The target is a protein-tyrosine-phosphatase from Bacteroidota.

Target sequence: MKILMVCLGNICRSPLAEGILKQKASEAGLNWTVDSAGTNGYHVGEAPHLLSQKVARLNGIDISGQKARRFRASDFQHYDLIYAMASDVMDEIKHIARHEFDPTRADLLLNVLEPSCNKDVPDPWYGTEPGYHSVYSLIESACEEIIRTALKKKTINPQISNPNP

Starting binder: SILEFLEKRIKELKEIIKPLSKELTKYDMKGDQETFEKLLPIYLSLQKEHDATHEEYERVKNQ

Folding the sequences together gives this model.
């Protein structure tokens, strides 16, 4: 499975989503490719935001080696699923991708938790460290649900309340 | 030109932000939270200016 996490600048939210899902997929024995990108070019080549790095590190995840890149229309050809952190990000994805946009393979990240509710991951951008911890927890919850759903699909058990691995 | 001025300012801000981020990470990892918290607002302010400068650049470029 190849998954792309997308926010505006690719230094705050999507690096956390990439790092968290990559770690959880590895822990679940899933051989997934997880990457991230931004819809603007403001931070291309830069490491993640200092507070995103700190929050990830405090949770045992090292994202310091990531480098921001711009989202491209061709990402719809290279990834199976594209998750936007927020509605404004999704609008930019549609604008950039034009005819390459595939609505069956793109969704808001938090829709994995509350389908069709279209909630945003808040942009912690200019905020203080507590805001980054809150964003981390919210993204982590979504990533946990992504993994849980994937593991259910690998288990061919009938709807028994006590699944047999 | 205005675009050249904005491009120069963006580059200057990136050259300040990168080493500041590295120094702040050192203070955080050493457990010097007092210094980290004193300098963190400077980092945040510079990042805000950087993005605002990029937005102005795009606005002028697309006129």
């Amino acid at each position: 499975m190849k998954i792309l996490m997308v926010c505006l600048g690719n230094i705050c939210r999507s690096p956390l989503a990439e790092g968290i899902l990559k770690q959880k997929a590895s822990e679940a024995g899933l051989n997934w490719t997880v990457d991230s990108a931004g819809t603007n070019g403001y931070h291309v080549g830069e490491a993640p935001h200092l507070l995103s790095q700190k929050v990830a590190r405090l949770n045992g995840i090292d994202i310091s080696g990531q480098k921001a890149r711009r989202f491209r229309a061709s990402d719809f050809q290279h990834y199976d699923l594209i998750y936007a952190m927020a509605s404004d990000v999704m609008d930019e994805i549609k604008h950039i991708a034009r005819h390459e946009f595939d609505p069956t393979r793109a969704d808001l990240l938090l829709n994995v938790l509350e389908p069709s509710c279209n909630k945003d991951v808040p942009d912690p951008w200019y905020g203080t460290e507590p805001g980054y911890h809150s964003v981390y927890s919210l993204i982590e919850s979504a990533c946990e649900e992504i993994i849980r759903t994937a593991l259910k699909k690998k288990t061919i058990n009938p709807q028994i309340s006590n699944p047999n691995p | 030109s205005i675009l050249e001025f904005l491009e120069k300012r963006i580059k200057e801000l990136k050259e300040i932000i990168k080493p500041l981020s590295k120094e702040l990470t050192k203070y955080d990892m050493k457990g010097d939270q007092e210094t980290f918290e004193k300098l963190l607002p400077i980092y945040l302010s510079l990042q805000k200016e950087h993005d605002a400068t990029h937005e102005e650049y795009e606005r002028v470029k697309n006129q």

All the structures and outcomes here are computed predictions, and none has been checked by experiment.

The first candidate makes two mutations in the binder's second helix: L to Q at position 40 and E to Q at position 58. L40 packs against the target's L51, while E58 only grazes the target's Y42. Relative to the baseline, which for now is the starting design, the pair makes a far poorer predicted binder. No reliable bound structure emerges. A polar amide is a poor partner for leucine, so position 40 is the likelier cause, though the two mutations can't be separated here.

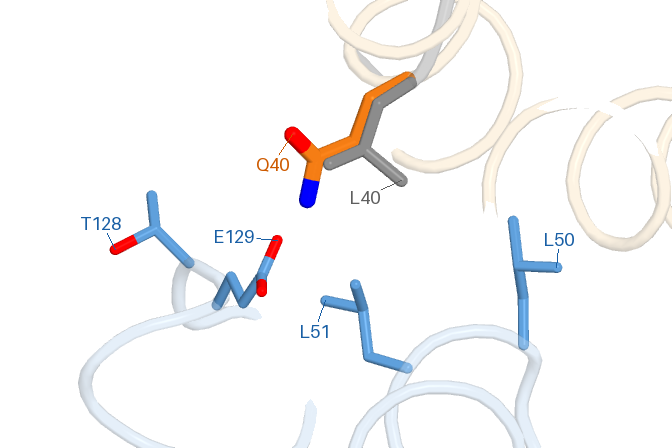
L to Q at position 40, overlaid on the baseline's pose near the target's L50 and L51, with the old side chain in gray, the new one in orange and target residues in blue. Throughout, dashed lines are the polar contacts of just the one model drawn; a bond that most other predictions lack is treated as absent in the text.

Next come L to F at position 24, in the first helix, and D to K at position 51, in the second. L24 rests on the target's L50, and D51 hydrogen-bonds to the target's H43 and W125 while also packing on the latter. With these mutations, predicted binding appears greatly diminished, and the binder has no convincing placement. The ring may crowd a snug leucine pairing, or the long, positive lysine may be unable to replace aspartate as a hydrogen-bond acceptor.

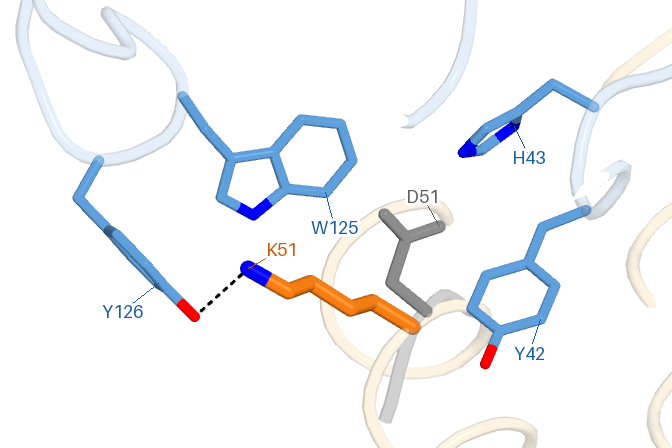
D to K at position 51, beside the target's Y42, H43, W125 and Y126.

The third candidate changes E to A at position 55, where the second helix lies against the target's Y42. The binder bearing this mutation is predicted to engage the target about as tightly as the baseline does. Alanine hardly reaches the tyrosine, which suggests that the glutamate's packing adds little at this stage. The baseline keeps E55.

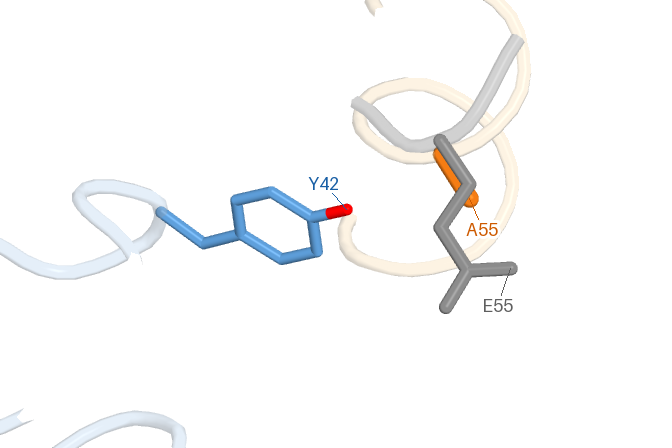
E to A at position 55, with the target's Y42.

Now K goes to R at position 14 and Y to I at position 43. In the first helix, K14 forms a salt bridge with the target's E46 and a hydrogen bond to the backbone of its Y42. In the second, Y43 packs on the target's H49 and L50 and hydrogen-bonds to the L50 backbone. Following these mutations, the binder is expected to bind far less tightly, and its position on the target becomes uncertain. Arginine preserves the charge, whereas isoleucine has neither ring nor hydroxyl, so losing the tyrosine is plausibly the greater cost.

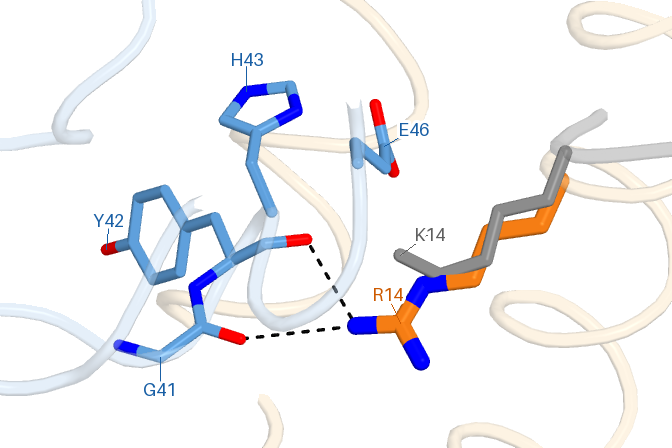
K to R at position 14, near the target's Y42, H43 and E46.

A single mutation, L to E at position 40, replaces the binder's contact with the target's L51. In terms of predicted binding, this is a large step backward from the baseline, with no dependable model of the complex. This time position 40 alone is responsible. The likely reason is that a carboxylate pays heavily to shed its water, and a neighboring leucine offers nothing in return.

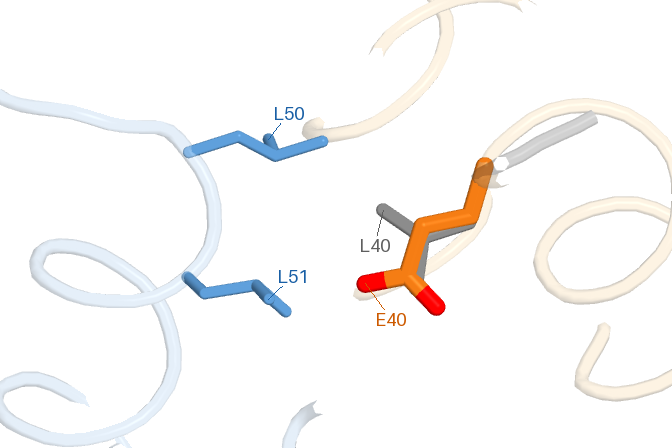
L to E at position 40, overlaid on the baseline's pose by the target's L50 and L51.

Another candidate pairs L to Y at position 40 with K to S at position 48. In the baseline, these second-helix residues touch the target's L51 and Y126, respectively. In this binder, the pair reduces predicted binding. Y40 packs on the target's H49 and L51 and hydrogen-bonds to its G127 backbone, and S48 still meets Y126. Elsewhere, however, the binder's K14 loses its salt bridge and backbone hydrogen bond, and its Y43 loses the hydrogen bond to the target's L50. The larger ring may be shifting the binder, gaining local contacts at the expense of established ones.

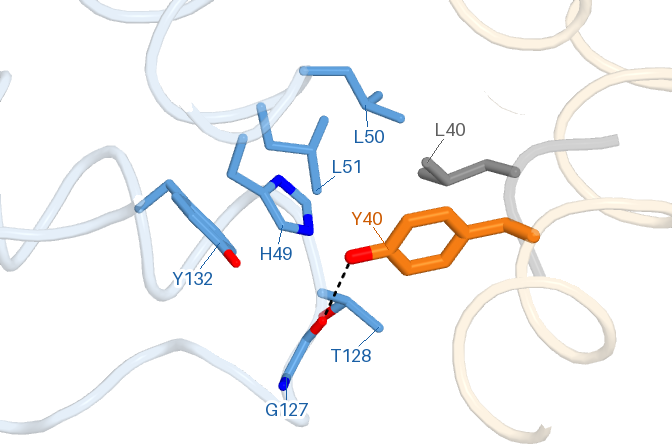
L to Y at position 40, among the target's H49, L50, L51 and G127.

The next mutations are D to Q at position 28 and D to P at position 51. D28, in the first helix, forms salt bridges with the target's K54 and R57, while D51 bonds to the target's H43 and W125. Relative to the baseline, the result is a much poorer predicted binder, with no clear docked arrangement. Either mutation could explain it: glutamine removes the charge facing a positive patch, and proline tends to disrupt a helix.

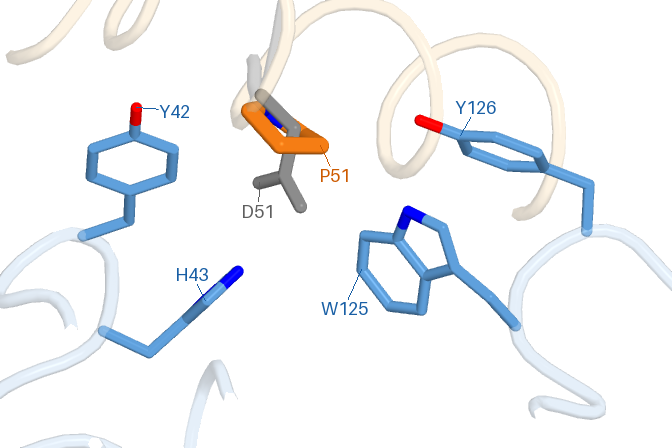
D to P at position 51, overlaid on the baseline's pose near the target's H43 and W125.

Then comes L to F at position 40, on its own, again opposite the target's L51. In the presence of phenylalanine, predicted binding appears sharply diminished, and no trustworthy complex forms in the model. Being hydrophobic is evidently not enough, and this site probably needs leucine's size and shape too. The tyrosine candidate may have suffered less because of its extra hydrogen bond, though it also carried a second mutation.

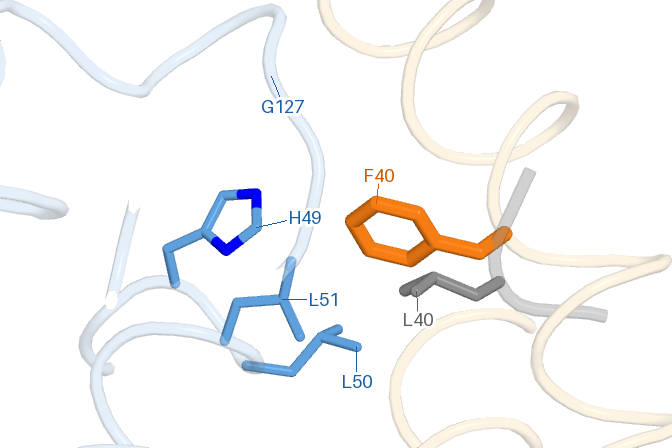
L to F at position 40, with the target's H49, L50, L51 and G127.

The following candidate changes Q to F at position 47, a second-helix residue that lies against the target's W125. This binder is modelled to engage the target about as tightly as the baseline does. The ring keeps that contact and also reaches the target's I11, H43 and H49. There seems to be room for a large hydrophobic group, but the added contacts bring no clear benefit, and the mutation is not kept.

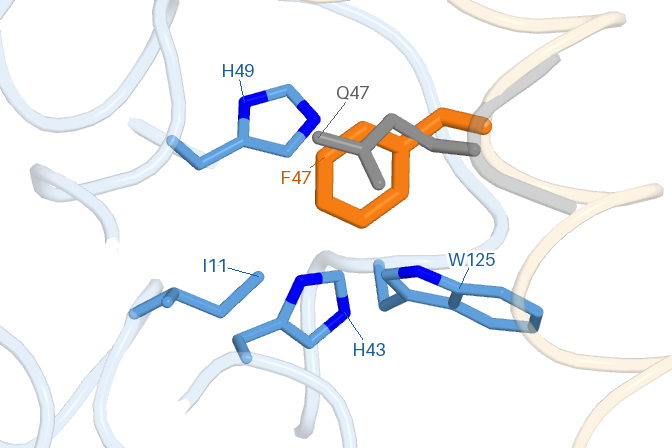
Q to F at position 47, among the target's I11, H43, H49 and W125.

Next, K goes to S at position 14 and F to L at position 36. K14 holds the target's E46 and Y42 backbone, while F36, in the second helix, packs on the target's L50 and K54. Following these mutations, the binder is expected to bind much less tightly, and it finds no well-defined position. Serine cannot make lysine's salt bridge, and leucine covers less surface than phenylalanine, so both losses may contribute.

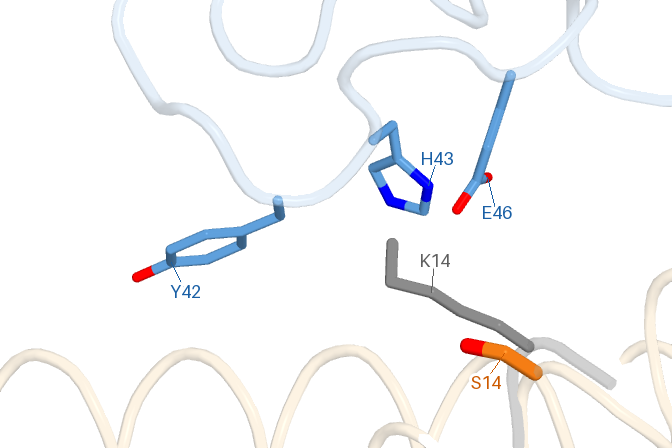
K to S at position 14, overlaid on the baseline's pose near the target's Y42, H43 and E46.

Another pair is I to E at position 2 and H to D at position 50. I2, at the start of the first helix, makes no lasting contact with the target, while the binder's H50, in the second, packs on the target's Y42. In terms of predicted binding, this is an improvement, and both mutations enter the baseline. E2 still sits clear of the target, D50 just brushes the target's H43, and the binder's D51 loses its hydrogen bond to the target's W125. These contacts don't explain the gain, and neither mutation can be credited alone.

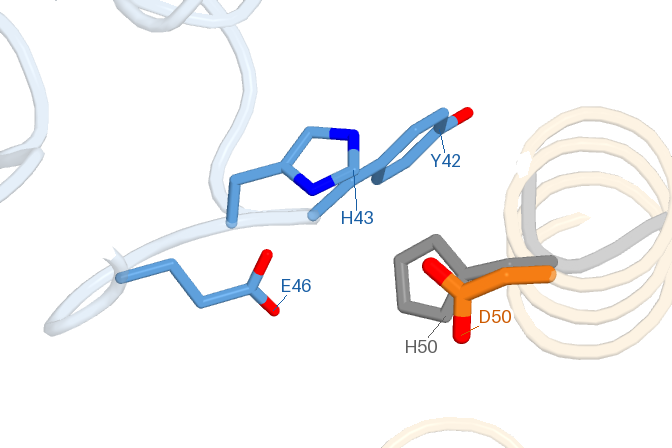
H to D at position 50, near the target's Y42, H43 and E46.

On this new baseline, S goes to T at position 21 and D to Y at position 28, both in the first helix. S21 lightly touches the target's L50, and D28 pairs with the target's K54 and R57. In this binder, the mutations greatly reduce predicted binding and leave the docking unresolved. As with glutamine earlier, removing the charge at position 28 accompanies a large loss. That points toward the salt bridges, although each replacement came with another mutation.

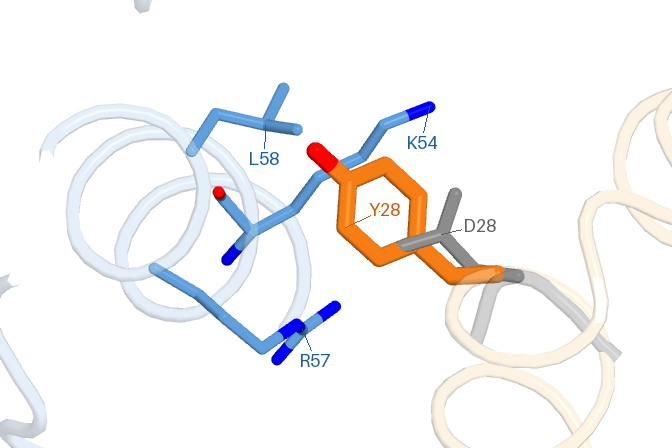
D to Y at position 28, overlaid on the baseline's pose by the target's K54, R57 and L58.

The next candidate combines Q to M at position 47 with D to H at position 51. Both residues pack on the target's W125, and D51 also hydrogen-bonds to the target's H43. Relative to the baseline, the pair makes a better predicted binder, and both mutations are carried forward. M47 stays on W125, while the binder's H51 gives up the hydrogen bond and packs against both Y42 and W125. A flexible nonpolar chain and a compact ring plausibly suit these aromatic loop residues, though their separate contributions are unknown. Position 51 clearly need not be acidic.

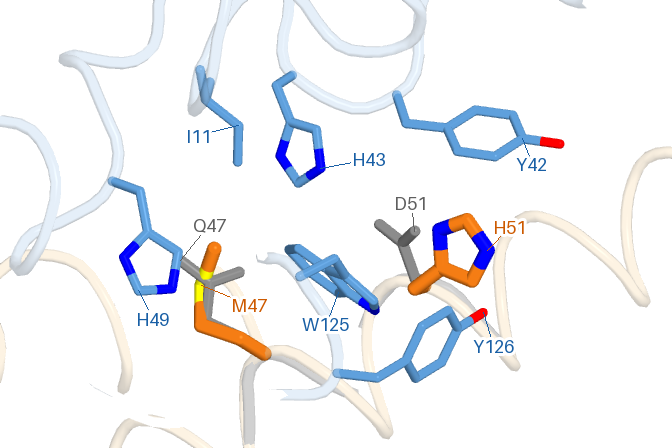
Q to M at position 47 and D to H at position 51, with the target's Y42, H43 and W125.

Now S goes to L at position 21, where the binder's serine makes only glancing contact with the target's L50. In the presence of leucine, predicted binding appears enhanced, and this candidate becomes the baseline. L21 lightly touches the target's P48, L50 and Q53. It may extend the hydrophobic cover around L50, and since leucine favors helices more than serine does, it may also steady the binder's first helix.

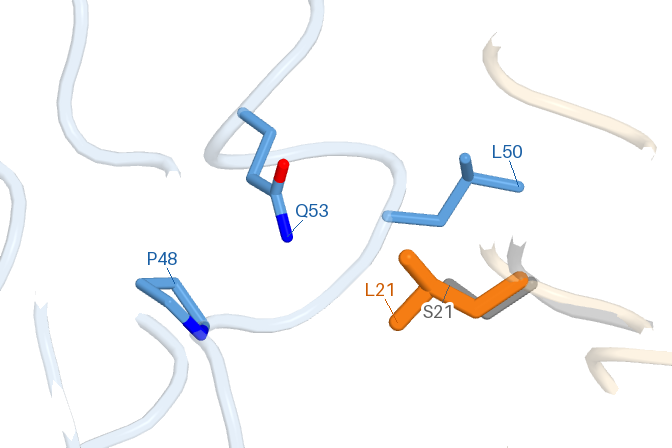
S to L at position 21, beside the target's P48, L50 and Q53.

Then come L to E at position 24 and Y to Q at position 43. Both binder residues pack on the target's L50, and Y43 also contacts its H49 and bonds to the L50 backbone. The binder bearing these mutations is predicted to engage the target far less tightly than the baseline does. No credible bound structure remains, probably because two polar side chains now face a leucine that previously had well-matched packing partners.

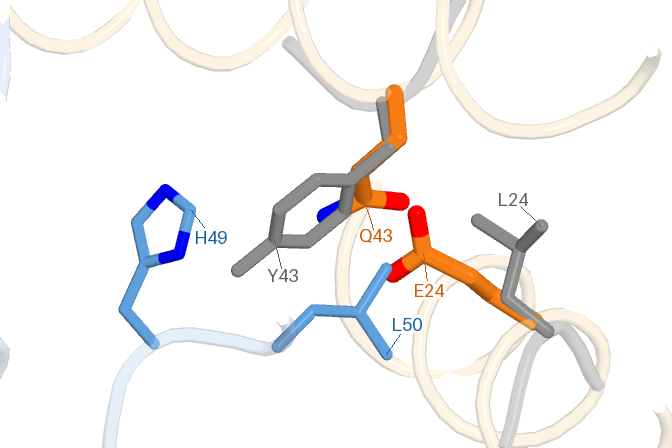
L to E at position 24 and Y to Q at position 43, overlaid on the baseline's pose by the target's H49 and L50.

Another candidate changes T to W at position 25 and M to L at position 47. T25, in the first helix, skims the target's L50 and R57, while M47 rests on the target's W125. Following these mutations, the binder is expected to bind much less tightly, and the model cannot place it with confidence. Position 47 has already accommodated glutamine, phenylalanine and methionine, so crowding by the tryptophan seems more likely, though the leucine isn't cleared.

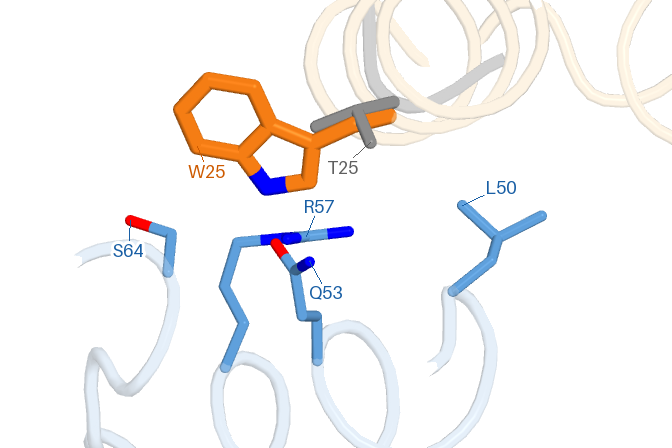
T to W at position 25, overlaid on the baseline's pose near the target's L50, Q53 and R57.

Next are L to M at position 24 and H to L at position 54. L24 lies against the target's L50. The binder's H54, in the second helix, packs on the target's Y42 and now also hydrogen-bonds to its backbone. In terms of predicted binding, the pair is a large step backward. M24 and L54 keep the same packing partners, but leucine cannot make histidine's hydrogen bond. The binder's E55 also loses its packing and a hydrogen bond with Y42, and its K14 stops packing on the target's E46. The polar network around this loop may be loosening, although methionine could share the blame.

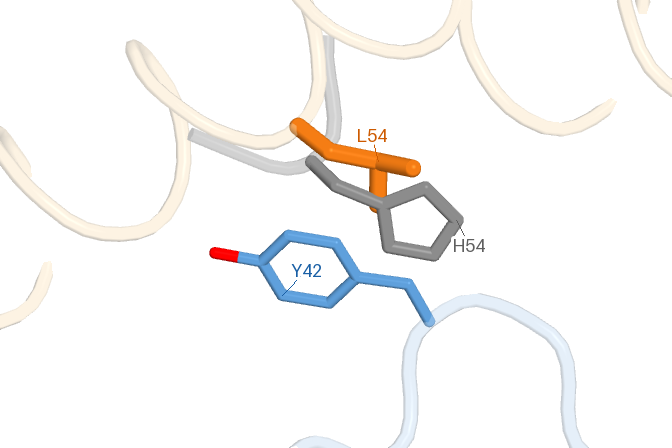
H to L at position 54, with the target's Y42.

K to A at position 48 is then paired with E to D at position 58. In the current baseline, K48 only brushes the target's W125, and E58 packs on the target's Y42. In this binder, the mutations leave predicted binding essentially unaltered. A48 remains a marginal contact, while D58 keeps the packing and gains a hydrogen bond to Y42 as the binder's E55 loses its own. One bond seems to substitute for another, and neither mutation is kept.

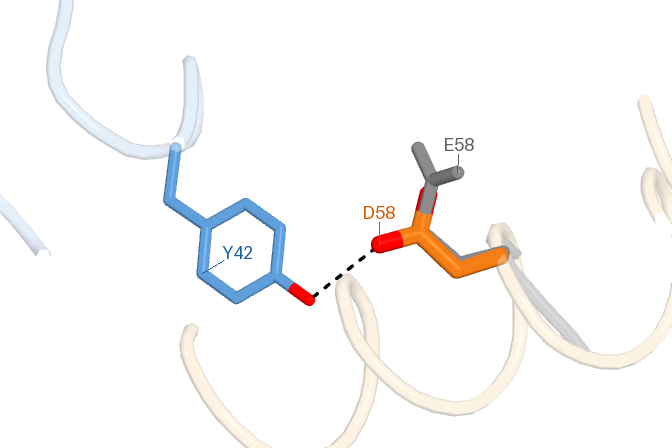
E to D at position 58, with the target's Y42.

The best design overall carries I to E at position 2, S to L at position 21, Q to M at position 47, H to D at position 50 and D to H at position 51. It is predicted to bind far better than the starting design, with a confidently modelled interface.

Final binder: SELEFLEKRIKELKEIIKPLLKELTKYDMKGDQETFEKLLPIYLSLMKEDHATHEEYERVKNQ

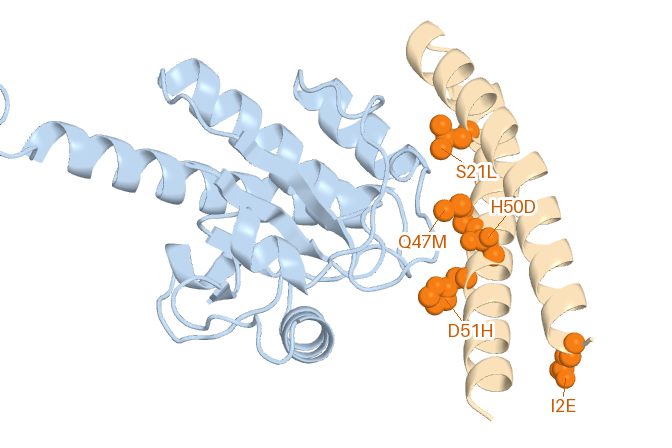
The final complex, with the target in pale blue, the binder in pale orange and the side chains that differ from the start as orange spheres.

The predictions favor a closely fitted hydrophobic cover over the target's L50 and L51, supplied by the binder's L24, F36, Y43 and L40, with leucine at position 21 along its edge. The evidence is firmest at positions 40 and 21, where single mutations were made. Around this core, they favor complementary polar groups: the binder's D28 facing the target's K54 and R57, its K14 reaching the target's E46, and its Y43 and H54 bonding to the target's backbone. Against the target's aromatic Y42 and W125, they favor methionine at binder position 47 together with histidine at 51. Binder positions 48, 55 and 58 look more forgiving.

The predictions argue against polar or aromatic replacements for the binder's L40 and, on the weaker evidence of paired mutations, against removing its salt bridges, replacing Y43 or H54, adding great bulk at position 25 or putting proline at 51. Extra contacts alone are no guarantee of a predicted gain, especially when they come at the cost of those already holding the binder in place.